Researcher: The target is a MarR family transcriptional regulator from Anaerococcus: MLKFEEYMPFATSKAAKIMNDAFNNVVLKYGLTRSQCIAMYYINSVGSTNQKDLAKQMNIRESTMTGLLDRMERDDLIERKPDIEDMRRKSISLSKKGVEELNNISHVSEEFIKEASIKIDDESIGIFHKVLDQMVESVLEWQDNKIKSLE

The starting design is a 68-residue minibinder: MSEEFEALEAFRARLNAIRDSGDLDRPELARLYREYSIFTDRNLEDFTEADSALDQELQDAFKAVAAR

Modelled complex:
Amino acid sequence: MLKFEEYMPFATSKAAKIMNDAFNNVVLKYGLTRSQCIAMYYINSVGSTNQKDLAKQMNIRESTMTGLLDRMERDDLIERKPDIEDMRRKSISLSKKGVEELNNISHVSEEFIKEASIKIDDESIGIFHKVLDQMVESVLEWQDNKIKSLE
Amino acid sequence: MSEEFEALEAFRARLNAIRDSGDLDRPELARLYREYSIFTDRNLEDFTEADSALDQELQDAFKAVAAR
Repeated sequence: MLKFEEYMPFATSKAAKIMNDAFNNVVLKYGLTRSQCIAMYYINSVGSTNQKDLAKQMNIRESTMTGLLDRMERDDLIERKPDIEDMRRKSISLSKKGVEELNNISHVSEEFIKEASIKIDDESIGIFHKVLDQMVESVLEWQDNKIKSLE
Repeated sequence: MSEEFEALEAFRARLNAIRDSGDLDRPELARLYREYSIFTDRNLEDFTEADSALDQELQDAFKAVAAR
């Protein structure tokens, strides 16, 4: 019988939650949440974006992203303006305060990444990435085939 | 109802208490907003559509109370 903790989708979910919570607990001391930091990093990297693309990047519902963006705008971390190419959508960019806050915590992100991997050699990291990618690909193929067979 | 939905409802009840007090306690409102924001931002990946809808209502309510 498969042990609960040996079930890989559960193990990866549990590991991600623990690491995400650890990062969140640290950035909270700087007045930010993990979700805010991730959003700000993505927005900064592309210059400007929209709600749909940001939600997709963060793998959360677009309706859920609305709440995050409203809170970030209220906290003056982002600015939303009518999109030049589609006036029905708003472009999202970092505010001046948002850029300053991101710069204040950039070392925390770098330390987190370094500390998470410092005891793991590059070969093991590479294998982990390949395994994870293959698991995702296999599950998605299974899902597509299974749903088609049930139609 | 999800645990997230019940927590959001509890935040709404606390906001309503602040709204309904005689003098608006802005320090308490700010503290509540921060607690609510931390909770929601930590749990975003677990939100259902109902959670997201209530979250949006709660954001609107916070904005309305703060504008008084």

How does it sit?

Modeller: Its second and third helices lie against a mostly helical site. Binder Asp41 and Asp55 form salt bridges with target Arg71, and binder Glu49 forms one with target Arg61. Among the nonpolar contacts, binder Leu44 rests against target Thr64 and Leu68. All structures and outcomes here are computational predictions, judged at the interface rather than measured.

Researcher: What does Arg42→Tyr do in the binder's second helix?

Modeller: It ranks worse than the starting design. Arg42 hydrogen-bonds to target Asn25, which a rigid ring may be unable to reach. The variant has no reliable predicted placement, so that reason is tentative.

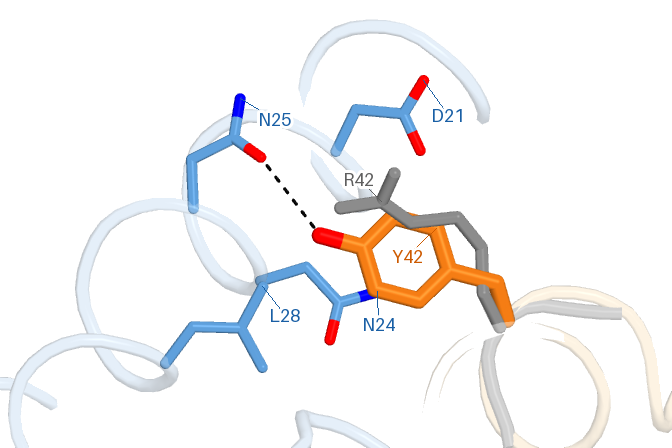
Arg42→Tyr near target Asp21, Asn24, Asn25 and Leu28, with the old side chain gray, the new one orange and target residues blue. Dashes in these pictures mark polar contacts in a single prediction; the text follows the consensus of the predictions, so the two can differ.

Researcher: And Ile38→Gln/Arg42→Tyr?

Modeller: Predicted affinity is lower than the baseline's, and the placement is again uncertain. Binder Ile38 lies against target Leu28, a nonpolar partner that probably suits glutamine less. Since Tyr42 is a loss by itself, the glutamine's share is unclear.

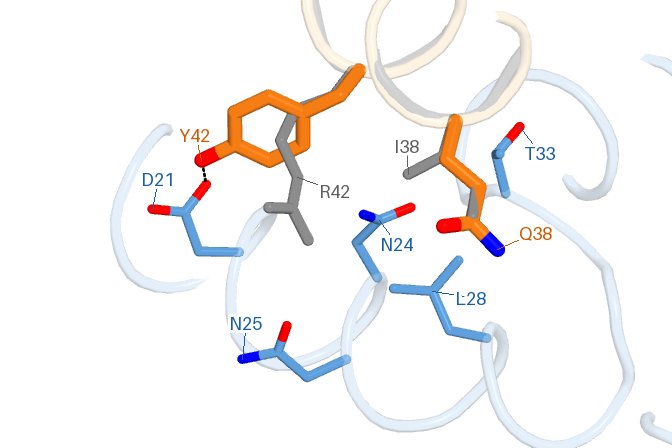
Ile38→Gln/Arg42→Tyr near target Asn25, Leu28 and Thr33.

Researcher: How does Leu44→Ile fare?

Modeller: It is predicted to be harmful. The leucine fits against target Thr64 and Leu68, whereas the variant settles into no dependable position. Isoleucine is equally large but branches nearer the backbone, so shape may matter here.

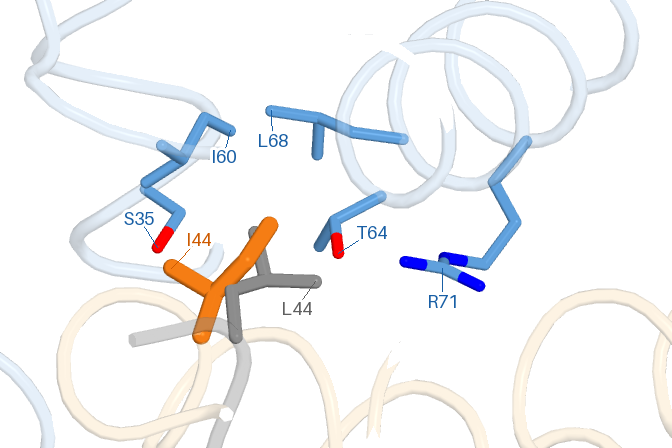
Leu44→Ile among target Ser35, Ile60, Thr64, Leu68 and Arg71.

Researcher: What about Thr40→Ala/Glu45→Phe?

Modeller: That is a large predicted gain, and it becomes the baseline. Binder Glu45 only grazes target Arg34, Met58 and Ile60, while phenylalanine lies against Met58 and Ile60. Ala40 gives up the threonine's hydrogen bond and packing with target Arg71. Nearby, binder Leu44 gains contact with target Ser35 and Ile60, and binder Asp41 hydrogen-bonds to target Gln36. Covering a greasy patch with a ring instead of a charge is a plausible benefit, though the two changes arrive together.

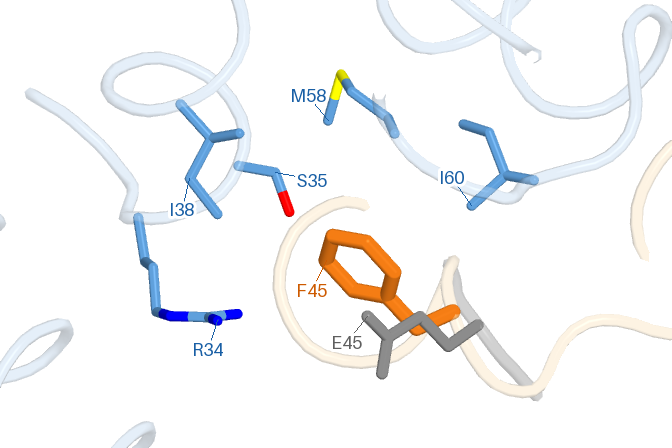
Glu45→Phe beside target Arg34, Met58 and Ile60.

Researcher: On that baseline, what does Ser37→Asp/Glu49→Arg give?

Modeller: A large predicted loss. Binder Asp37 contacts target Arg71 and forms a salt bridge with Arg74. But binder Glu49's salt bridge to target Arg61 and hydrogen bond to Ser63 give way to an arginine facing an arginine, a likely repulsion. Binder Tyr36 also loses its hydrogen bond to target Arg71, and binder Phe47 its contact with target Thr64.

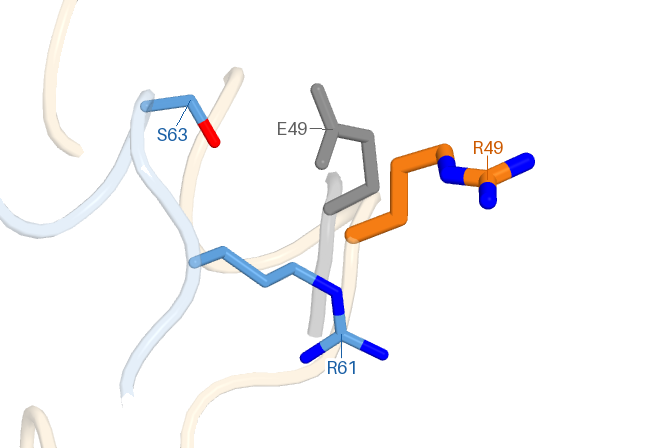
Glu49→Arg beside target Arg61 and Ser63.

Researcher: And Arg34→Met in the binder?

Modeller: It ranks far worse. In the baseline this arginine only brushes target Leu28, Gly31 and Leu32, and methionine makes no lasting contact. Such light contacts don't explain so large a drop.

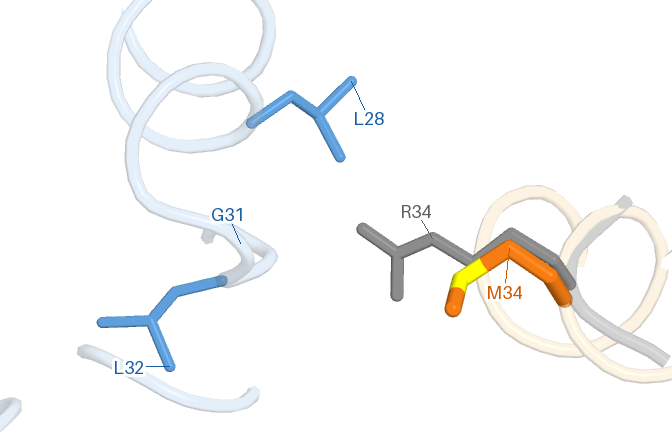
Arg34→Met near target Leu28, Gly31 and Leu32.

Researcher: What happens with Phe45→Val?

Modeller: Predicted affinity is much lower. Valine loses target Met58 and hardly reaches Ile60. Binder Leu44 also leaves target Ser35, although binder Tyr36 gains packing against target Arg71. Valine seems too short to cover the patch, which suggests that being hydrophobic is not enough.

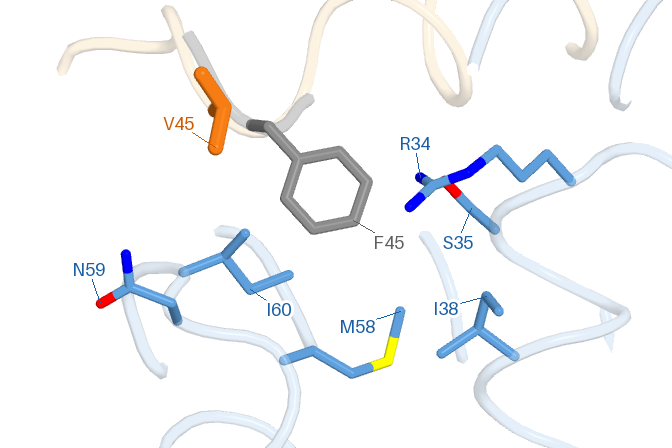
Phe45→Val near target Ile38, Met58 and Ile60.

Researcher: And Phe45→Trp?

Modeller: That is predicted to be harmless, with no real gain, so phenylalanine stays. Tryptophan keeps target Met58 and Ile60, extends to target Ser35 and Ile38, and hydrogen-bonds to the Met58 backbone. Meanwhile binder Asp41 loses its bond to target Gln36, and binder Leu44 its contact with Ser35. These losses may cancel what the larger ring adds.

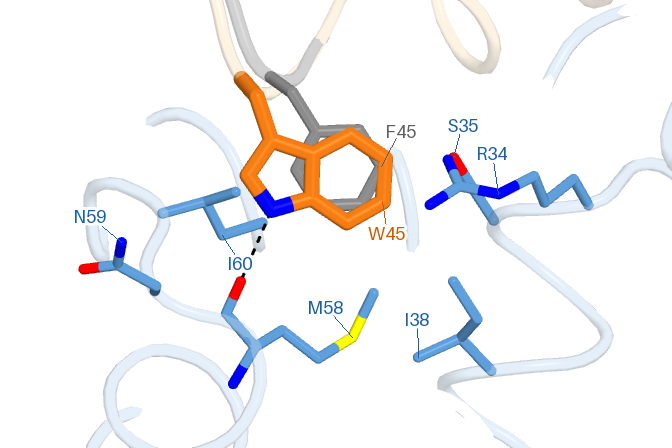
Phe45→Trp among target Ser35, Ile38, Met58 and Ile60.

Researcher: How does Asp41→Gly/Phe45→Gln compare?

Modeller: It ranks far worse, with no trustworthy arrangement of the complex. Binder Asp41 normally hydrogen-bonds to target Thr33 and Gln36, bonds through backbone with Ser35, and pairs with Arg71. Glycine has no side chain for that network and tends to loosen helices, while glutamine removes the ring over target Met58 and Ile60. Either could contribute.

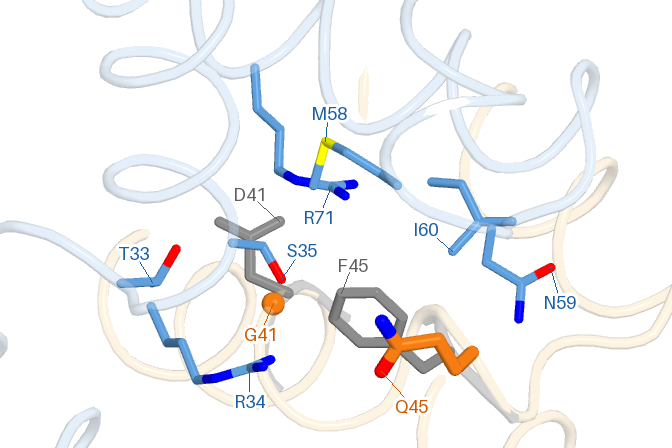
Asp41→Gly/Phe45→Gln near target Thr33, Ser35, Met58, Ile60 and Arg71.

Researcher: What about Phe45→Gln/Glu49→Gln?

Modeller: The pair is a predicted loss. Binder Gln45 touches target Ile60 and hydrogen-bonds to the Met58 backbone, but no longer packs against Met58. Neutral Gln49 gives up the salt bridge to target Arg61 and the bond to Ser63, and binder Leu44 loses target Ser35. Packing and charge pairing both diminish, so the cost can't be assigned to one.

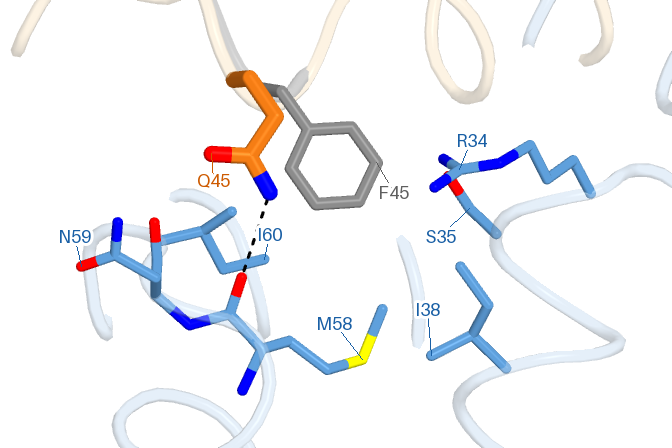
Phe45→Gln beside target Met58 and Ile60.

Researcher: And Tyr33→His/Ser37→Phe?

Modeller: These are predicted to be very harmful. Binder His33 keeps the tyrosine's contact with target Arg74 and adds a hydrogen bond, while Phe37 presses on target Arg71, which serine scarcely meets. Other contacts appear too, including binder Phe45 with target Ile38. However, binder Tyr36 loses its bond to Arg71, and binder Gln59 leaves target Asp70. The new ring may disturb the arrangement around Arg71, but the contacts don't clearly account for the drop.

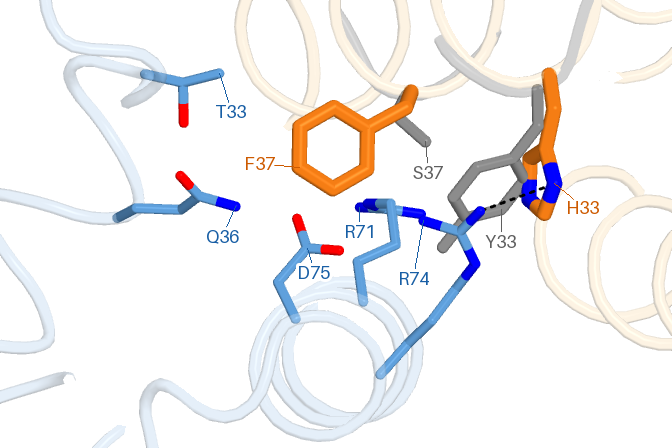
Tyr33→His/Ser37→Phe near target Gln36, Arg71 and Arg74.

Researcher: What does Leu44→Tyr do?

Modeller: Predicted affinity is far lower, and the variant can't be placed with confidence. The leucine nestles among target Ser35, Ile60, Thr64 and Leu68, where a long ring with a hydroxyl probably doesn't fit. With isoleucine also a loss, this pocket appears selective for leucine's shape.

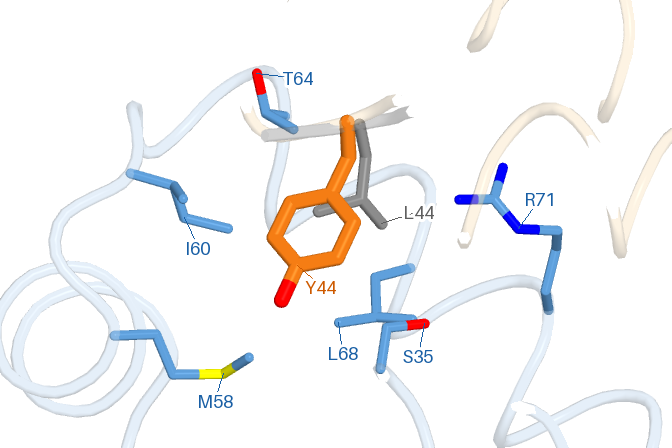
Leu44→Tyr among target Ser35, Ile60, Thr64 and Leu68.

Researcher: What about Gln56→Asn, in the binder's third helix?

Modeller: It is predicted to be helpful and joins the baseline. By this stage the glutamine hydrogen-bonds to the backbone of target Ser63 and rests against Thr66. Asparagine keeps both and adds a bond to the backbone of target Gly67. One carbon shorter, it seems to hold its amide at a better distance from the target helix.

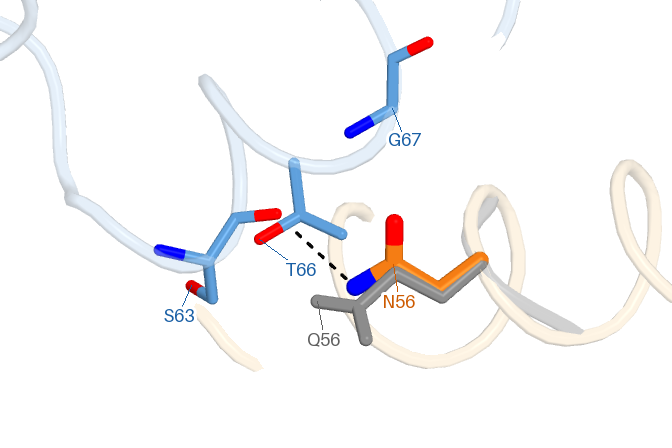
Gln56→Asn beside target Ser63, Thr66 and Gly67.

Researcher: And Gln59→Ile?

Modeller: The predicted effect is neutral, so the baseline keeps glutamine. Binder Gln59 lies against target Asp70 and Arg71, and isoleucine retains only Asp70. Its contact with Arg71 apparently contributes little.

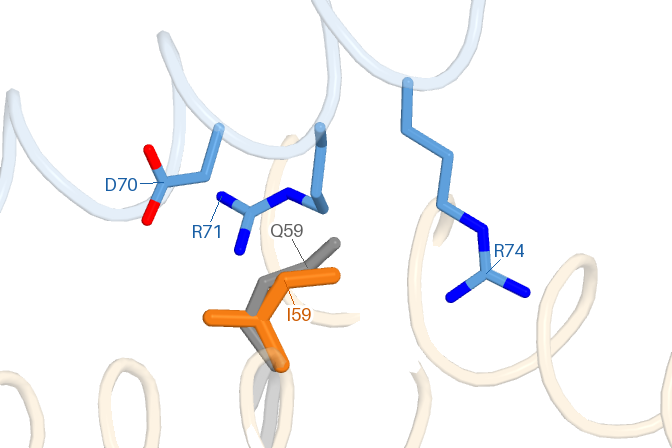
Gln59→Ile near target Asp70, Arg71 and Arg74.

Researcher: How does Ser37→Asp/Ala40→Glu turn out?

Modeller: It ranks much worse, and its position on the target is uncertain. Binder Ser37 and Ala40 are small and only skim target Arg71. That arginine already pairs with binder Asp41 and Asp55, so further acids might crowd the site or repel their neighbours.

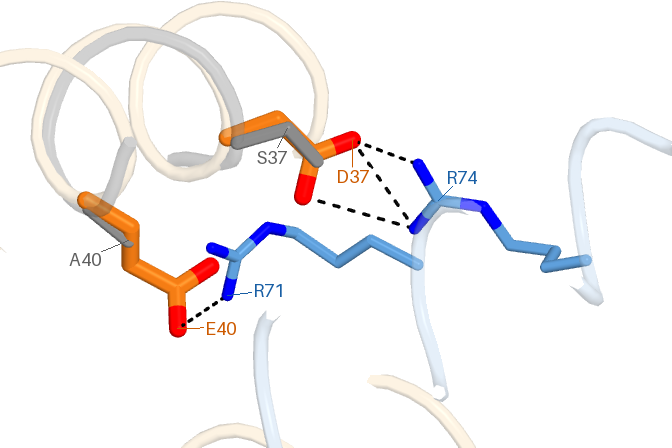
Ser37→Asp/Ala40→Glu near target Arg71 and Arg74.

Researcher: And Phe45→Leu/Asn56→Asp?

Modeller: Together they give a large predicted loss. Binder Leu45 keeps target Met58 but loses Ile60. Binder Asp56 forms a salt bridge with target Arg61 and bonds to Ser63, giving up Gly67 and Thr66. Despite some new contacts elsewhere, binder Tyr36, Ile38 and Asp41 lose links to target Arg71, Leu28 and Thr33, respectively. The binder seems to shift, and either change could be responsible.

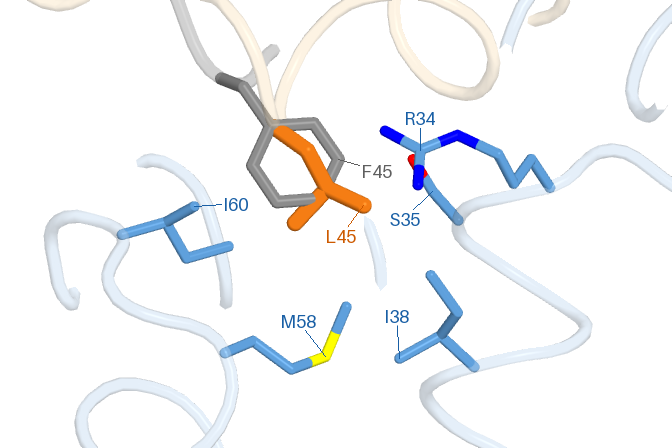
Phe45→Leu near target Ile38, Met58 and Ile60.

Researcher: What does Tyr33→Asn/Phe45→Tyr give?

Modeller: It ranks about level, and the baseline stands. Binder Tyr45 covers target Met58 and Ile60 as phenylalanine does. Binder Asn33 trades packing against target Arg74 for a hydrogen bond, and binder Ser37 also bonds to Arg74. This fits a preference for a ring at 45, though the two changes could offset each other.

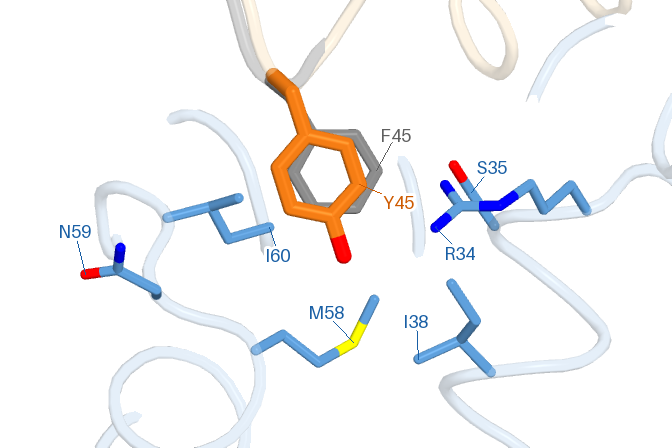
Phe45→Tyr beside target Met58 and Ile60.

Researcher: Which design is best overall?

Modeller: The one carrying Thr40→Ala/Glu45→Phe/Gln56→Asn, which ranks far better than the start and has a confidently predicted interface: MSEEFEALEAFRARLNAIRDSGDLDRPELARLYREYSIFADRNLFDFTEADSALDNELQDAFKAVAAR

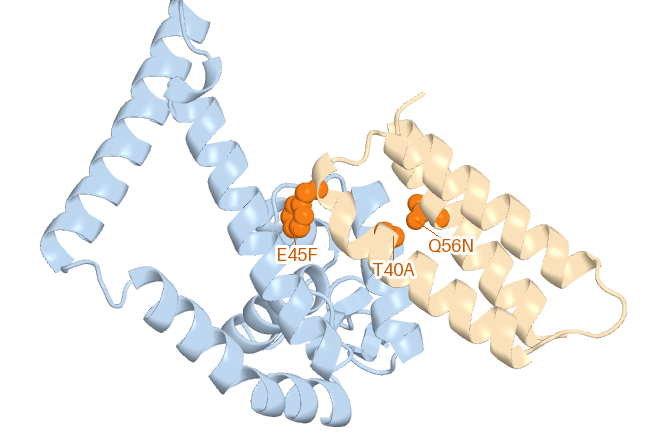
The final complex, with the target pale blue, the binder pale orange and side chains that differ from the start as orange spheres.

Researcher: So what does this target want from a binder?

Modeller: The predictions favor leucine at binder position 44, in the pocket by target Thr64 and Leu68, and an aromatic ring at 45 over target Met58 and Ile60. Asparagine at 56 suits the backbone of target Ser63 and Gly67. They also favor keeping binder Arg34 and Arg42 and, on less direct evidence, the acids facing the target's arginines: Asp41 and Asp55 at Arg71, and Glu49 at Arg61. Position 59 tolerates isoleucine.

They argue against isoleucine or tyrosine at 44 and valine at 45. From paired changes, they also caution against a positive charge at 49 and bulk or extra acids around 37 and 40. A new contact is worth little if the neighbouring ones are lost.